The target was the DUF5776 domain-containing protein from Levilactobacillus brevis.

Target sequence: MHFPGCYGTFDVSQMYSNYYYGTATKAAKPKKAIYYRYNPKMIYARTPINRYKDIAFKHKVDNFPAGTVFAIAKVVTYGKITRFQLANGYYITSNQANVNRYIIPLMAASNE

Starting minibinder: MSRRSREEERLEAIFFAMIASGDGSELIGAPGRSFVMTPLADGRWEVEDANGRTRYYSRSQRIAIARRYLRLRRARRQ

Folding the sequences together gives this model.
Amino acid sequence: MHFPGCYGTFDVSQMYSNYYYGTATKAAKPKKAIYYRYNPKMIYARTPINRYKDIAFKHKVDNFPAGTVFAIAKVVTYGKITRFQLANGYYITSNQANVNRYIIPLMAASNE
Amino acid sequence: MSRRSREEERLEAIFFAMIASGDGSELIGAPGRSFVMTPLADGRWEVEDANGRTRYYSRSQRIAIARRYLRLRRARRQ
């Protein structure tokens, strides 16, 4: 058994503020698509995203608003990109333009 | 931001981490292991678990569950 969210020695309140606000405001030129190549464990949607039955995204199931949080079961390769697979076998995008790692810096778990 | 407000934000984050892992969640009123948590316009969160069950949690419920989880975790360490 482990305590999720315990990721370091930082002030937990500062880390909460940083993860929520530090990803929201950058103006940037369009970038080459960057897909997660490892399992970040948890992500949040930066933009509305769809959930699909299949890895090719041909059969949409539903749609989720920005801010939705997902726990990722695994990262699967799909040609030159990747997809996230959820615990029920459905797929969502792993594109960092649409999702970001959801970090929970819980120092309390390590400190008592 | 106030100390109470910062603590409550921390507790909300603990709720999500706890239910994504499935650690002790059913014993304290949380759903089982969950993989989609959707914010609703009214401030509640819709939680879909790995068994297909959907439940709804207000902010105060999420905070209460997280406090209970921390109390249980503290007791297990003693």

All structures and binding effects described here came from computation, not measurement.

## Round 1

R6M+F16K+A17L was predicted to be neutral, so the starting design remained the current lead. In the binder's first helix, K16 lay against target Y102 as the phenylalanine had, and L17 took over the alanine's contact with target I104. Position 6 stayed off the interface. Although the binder settled a little differently, these residues kept their partners.

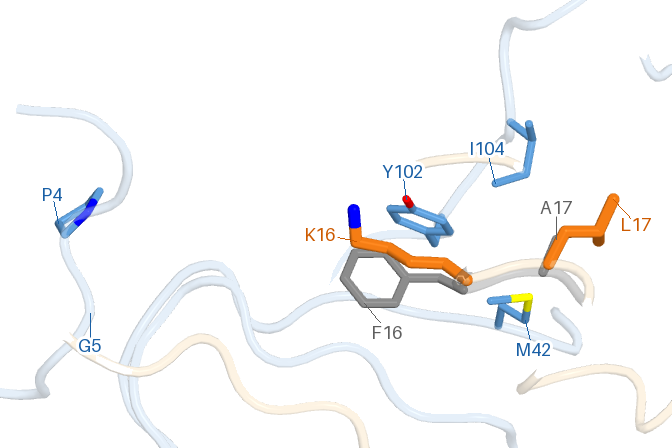
A17L and F16K near target Y102, I104 and M42, with old side chains in gray, new ones in orange and target residues in blue. Dashes in these pictures mark polar contacts in a single prediction; the text counts only contacts that most of the models share.

## Round 2

F35Y+T38S, both in the binder's first strand, underperformed in silico. Y35 kept the backbone hydrogen bond to target A71 and the packing against L86, A87 and N88, while adding hydrogen bonds to R51 and N88. Binder T38 had rested on target P65, but serine, a methyl group smaller, only grazed F64 and T68 as the binder moved. That loss may have outweighed the polar gains.

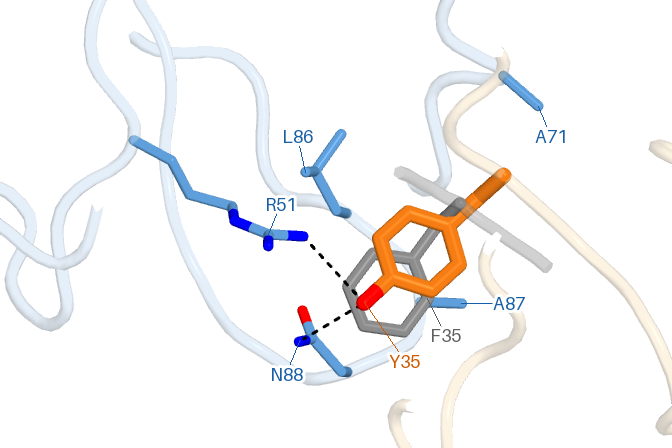
F35Y among target R51, A71, L86, A87 and N88.

## Round 3

With R10N+E48D, predicted affinity decreased sharply, and the binder could no longer be placed reliably. R10, in the first helix, had only brushed target L106, whereas E48, in the second strand, had formed a salt bridge with target R51. Aspartate keeps the charge but has less reach, a plausible cost, though the two mutations were not separated.

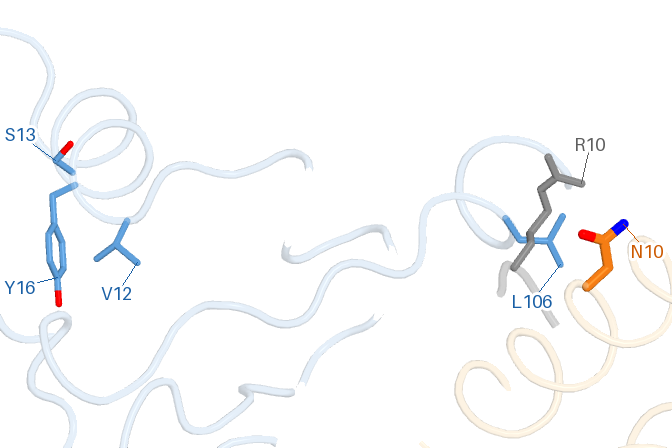
R10N near target V12, S13, Y16 and L106.

## Round 4

D23H+P39M+R76K was computed to be strongly unfavorable and gave no trustworthy binding mode. Binder D23, in a loop, had been free of the target, and R76, in the second helix, had just skimmed target M1. The likeliest suspect was the change at P39, whose compact ring had sat against target G67 and T68, where a long, flexible methionine might fit poorly.

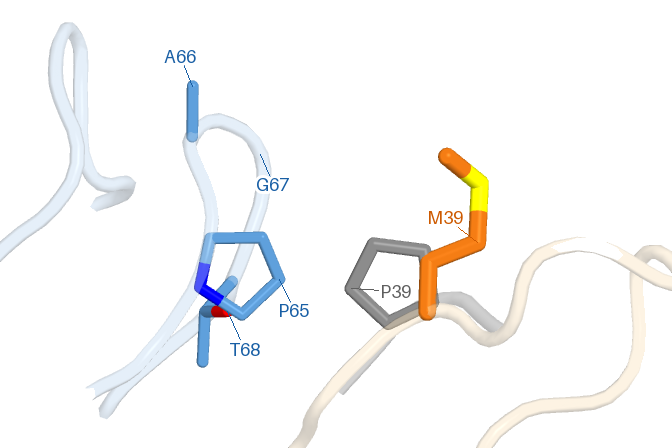
P39M, laid onto the earlier design's pose, beside target P65, A66, G67 and T68.

## Round 5

G29E+F35Y left predicted affinity essentially unchanged, and the starting design stayed in place. Binder loop position 29 made no lasting contact as either residue. In a shifted placement, Y35 again added hydrogen bonds to target R51 and N88. These brought no net gain here, perhaps because a hydroxyl gives up bonds to water in order to make them.

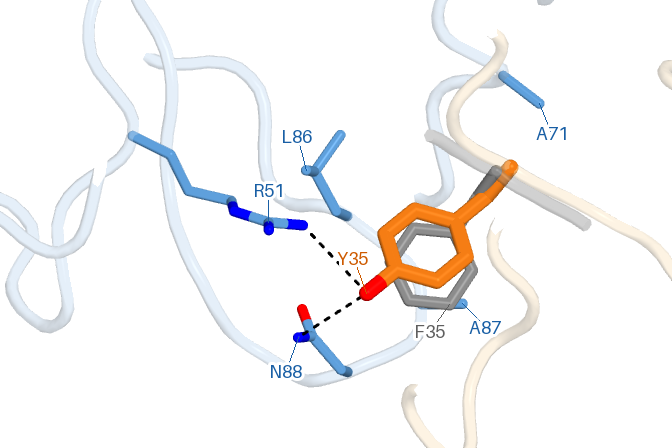
F35Y with target R51, N88, L86, A87 and A71.

## Round 6

A13H+F35Y outperformed the starting design in silico and became the current lead. In the first helix, A13 had simply touched target I104; histidine kept that contact and reached far enough to hydrogen-bond with target Y102. The binder repositioned, and Y35 made its now familiar bonds to target R51 and N88. Since tyrosine had not improved the earlier pairs, the histidine probably mattered, alone or in cooperation with it.

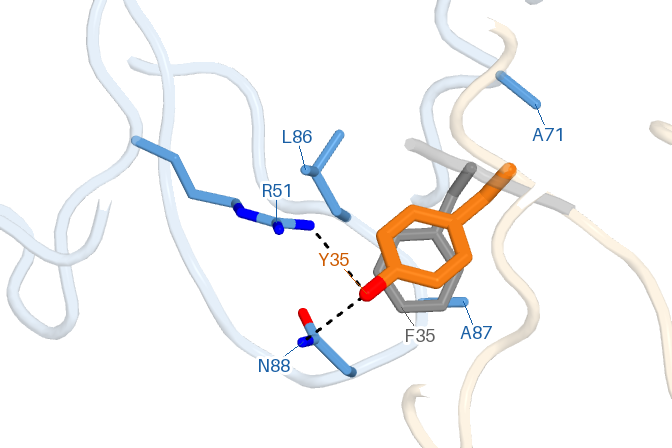
F35Y next to target A71, L86, A87, N88 and R51.

## Round 7

A17G+E48D was predicted to be deleterious. Without its methyl group, binder position 17 went from packing against target I104 to only glancing contact with I104 and M42; glycine also tends to loosen helices. D48 lost the salt bridge to target R51, consistent with the reach argument from round 3. A new contact between binder H13 and target M15 in the shifted complex did not compensate.

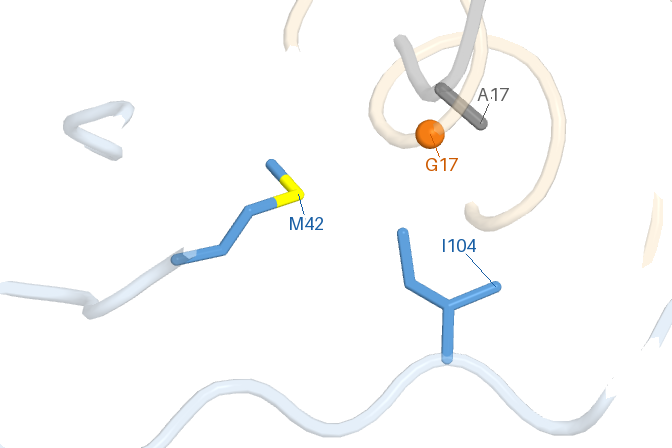
A17G facing target M42 and I104.

## Round 8

Predicted affinity decreased with R6M+V36I. Binder position 6 again stayed clear of the target. V36, in the first strand, had nestled against target F64 and F70, and isoleucine kept both while also touching R51. The contacts showed no obvious loss, though the extra carbon may have crowded a site already well filled by valine.

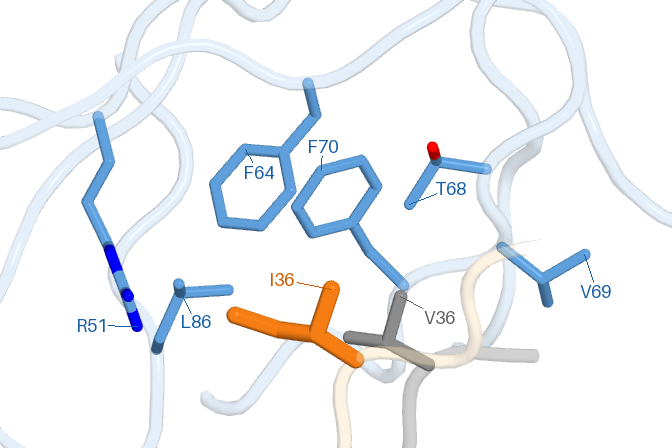
V36I among target R51, F64, F70 and L86.

## Round 9

A20I+V36F underperformed the current lead by a wide margin in silico, with no dependable docking. Binder A20, in the first helix, had lain against target M42, and V36 against target F64 and F70. Both mutations added considerable bulk where small side chains already made contact, so either could have held the two surfaces apart.

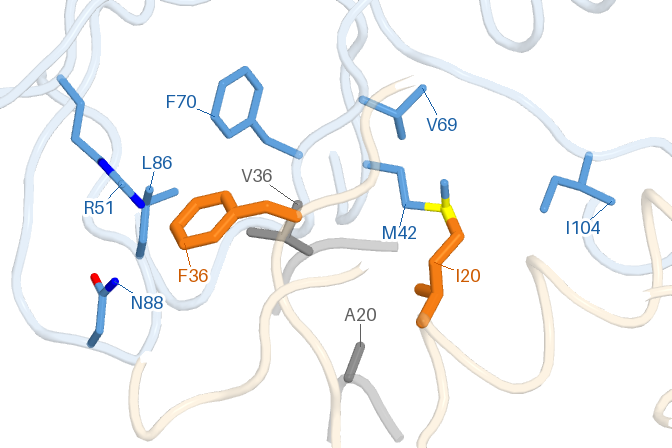
V36F and A20I near target M42, R51, F70, L86 and I104.

## Round 10

V36T+L70N was predicted to be strongly deleterious. Threonine, about the size of valine, still met target F64 and F70, but brought a hydroxyl to that aromatic patch. In the binder's second helix, L70 had leaned on target M107; asparagine lost this contact, and the binder moved. Making these two hydrophobic positions polar was the likely problem, though their shares could not be separated.

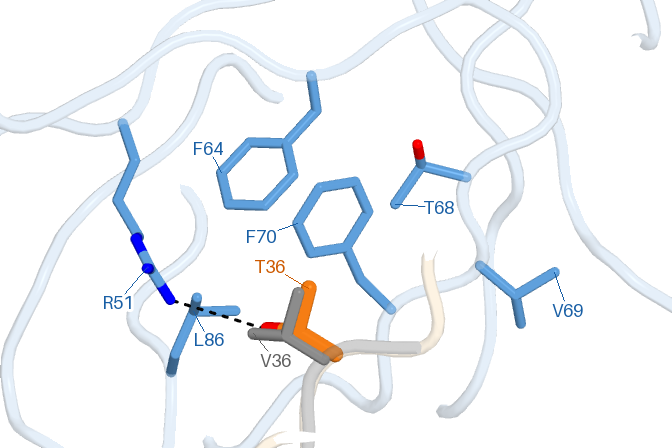
V36T beside target F64, F70, R51 and L86.

## Round 11

M1Y+P39S was computed to be unfavorable. The binder's first residue was away from the interface before and after. Serine at 39, however, gave up the proline's contacts with target G67 and T68 as the binder shifted. Together with round 4, this suggested that the proline's shape or backbone rigidity suited this spot.

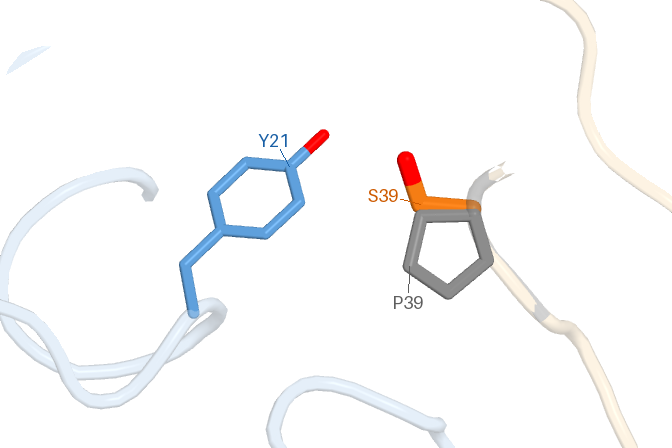
P39S, with the old binder laid onto the new pose, near target Y21.

## Round 12

Predicted affinity increased with D23E+S34G, which was carried forward as the current lead. Both were binder loop positions: 23 remained out of contact, and 34 just brushed target A71 as either residue. Elsewhere, binder P39 gained a contact with target P65. Glycine might have let the adjoining strand seat better, but the mutated residues' own contacts did not explain the gain.

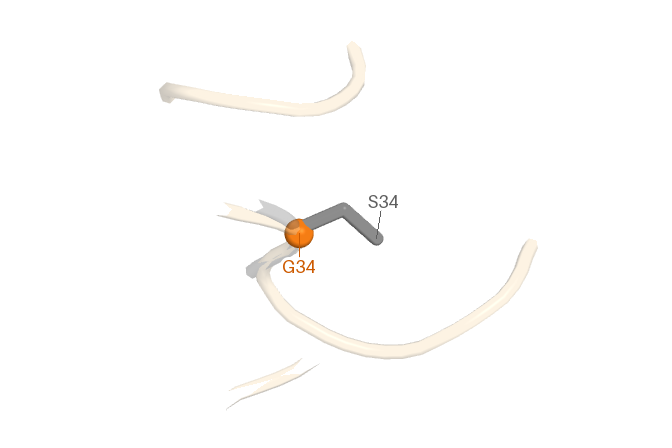
S34G, with no target residue close enough to be drawn.

## Round 13

R6L+M37W+P39V caused a large drop in predicted affinity and left the binder's placement uncertain. Binder R6 had not engaged the target. M37 had both hydrogen-bonded through its backbone to target V69 and packed against it, while P39 had covered target P65, G67 and T68. A bulky indole, the loss of the proline ring, or both could have disturbed this strand pairing.

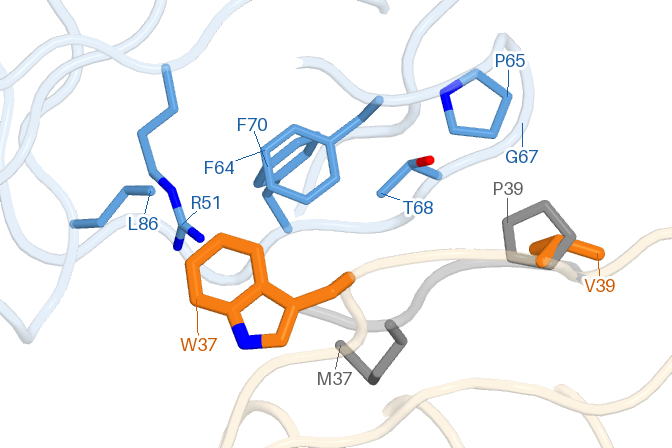
P39V and M37W, laid onto the earlier design's pose, near target F64, P65, G67, T68 and F70.

## Round 14

R6K+R10P was computed to be neutral and was not kept. Binder position 6 remained uninvolved. R10, which in the current lead rested on target M107, gave way to a proline that only skimmed target Y16 in an altered placement. Proline usually disrupts helices, so the tolerance suggested that this early part of the first helix contributed little.

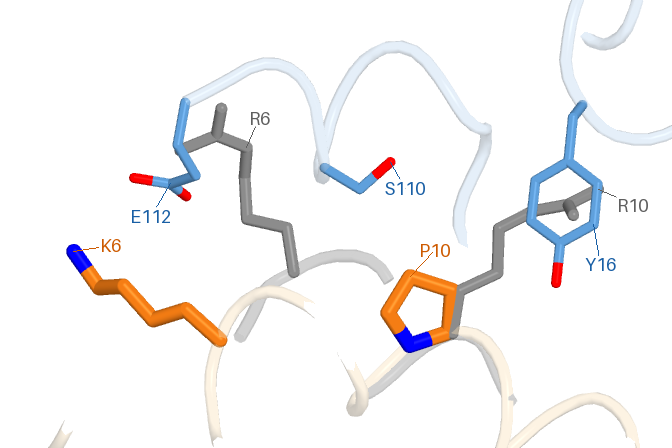
R10P and R6K, with the old binder laid onto the new pose, near target Y16, S110 and E112.

## Round 15

H13F+F16W+A20T, all in the first helix, underperformed in silico. Binder H13 had hydrogen-bonded to target Y102 and lain against Y102, I104 and P105. Phenylalanine, unable to make that bond, met target V12, M15 and Y16 instead. Binder W16 kept only a light touch on Y102 and grazed Y16, while T20 retained target M42 and added I104.

The rearrangement reached the strand, where binder Y35 gained packing with target A71 but lost L86 and its hydrogen bonds to R51 and N88. Remodelling the helix face apparently cost contacts well beyond it.

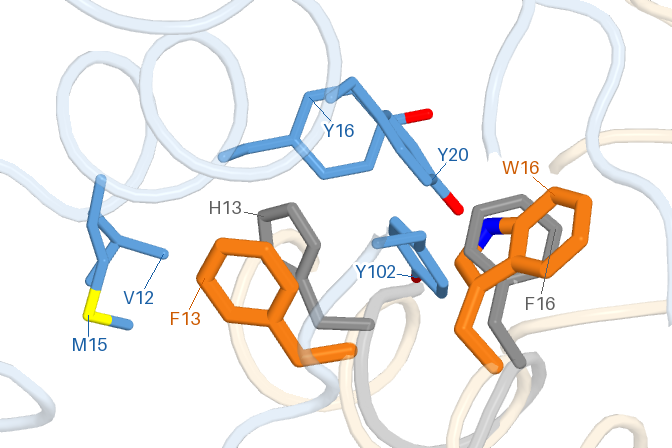
H13F and F16W, with the old binder laid onto the new pose, near target V12, M15, Y16 and Y102.

## Round 16

E8R+G29E+D49F was predicted to be beneficial and became the current lead. None of these binder positions, in the first helix, a loop and the second strand respectively, held a stable contact with the target before or after. As the binder shifted, H13 even lost target I104, and Y35 lost its hydrogen bond to target R51. The contacts did not account for the improvement; an effect on the binder's fold or overall charge was possible.

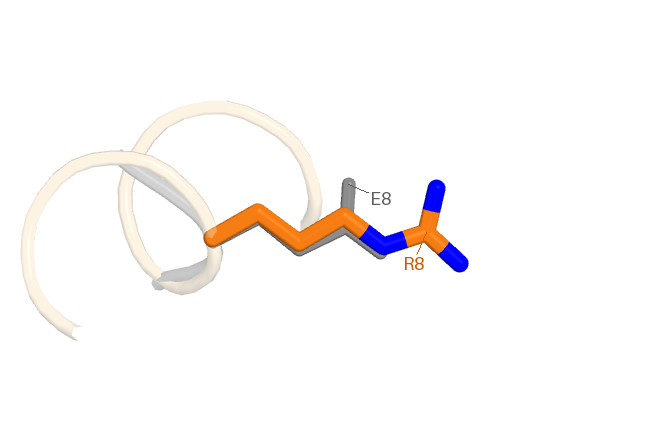
E8R, with the old binder laid onto the new pose and no target residue close enough to be drawn.

## The final design

The best design came from round 16 and carried E8R+A13H+D23E+G29E+S34G+F35Y+D49F. It far outperformed the starting design in silico, and its interface was modelled with confidence.

Final minibinder: MSRRSRERERLEHIFFAMIASGEGSELIEAPGRGYVMTPLADGRWEVEFANGRTRYYSRSQRIAIARRYLRLRRARRQ

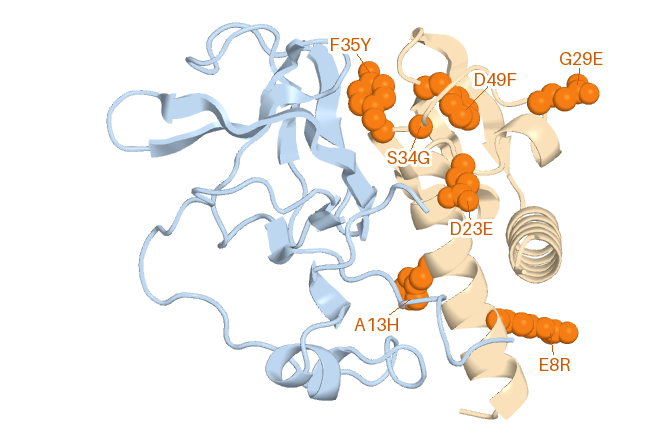
The final complex, with the target in pale blue, the binder in pale orange and side chains that differ from the start as orange spheres.

## What the predictions favor

The predictions favored a binder strand paired with the target through backbone hydrogen bonds from positions 35 and 37 to target A71 and V69. Along it, they favored an aromatic at 35 against target L86, A87 and N88, a small hydrophobic valine at 36 against F64 and F70, threonine at 38 against P65, and proline at 39 over P65, G67 and T68. In the second strand, E48 had the reach to pair with target R51. Binder M37 and W45 both covered target V69.

On the helices, the favored arrangement put histidine at 13, hydrogen-bonding to target Y102 with F16 alongside, alanines at 17 and 20 against target I104 and M42, and hydrophobic I14 and L70 against target M107. Position 17 also accepted leucine when 16 was lysine, and positions 6 and 10 tolerated some substitution.

Because mutations always came in groups, the warnings are inferences. The predictions argued against enlarging or polarizing binder V36, replacing P39, shortening E48, trimming T38 or A17, making L70 polar, and adding bulk at 20 or 37. Extra contacts did not reliably raise predicted affinity, and some gains came from loop and other positions that hardly met the target, with the strand pairing left intact.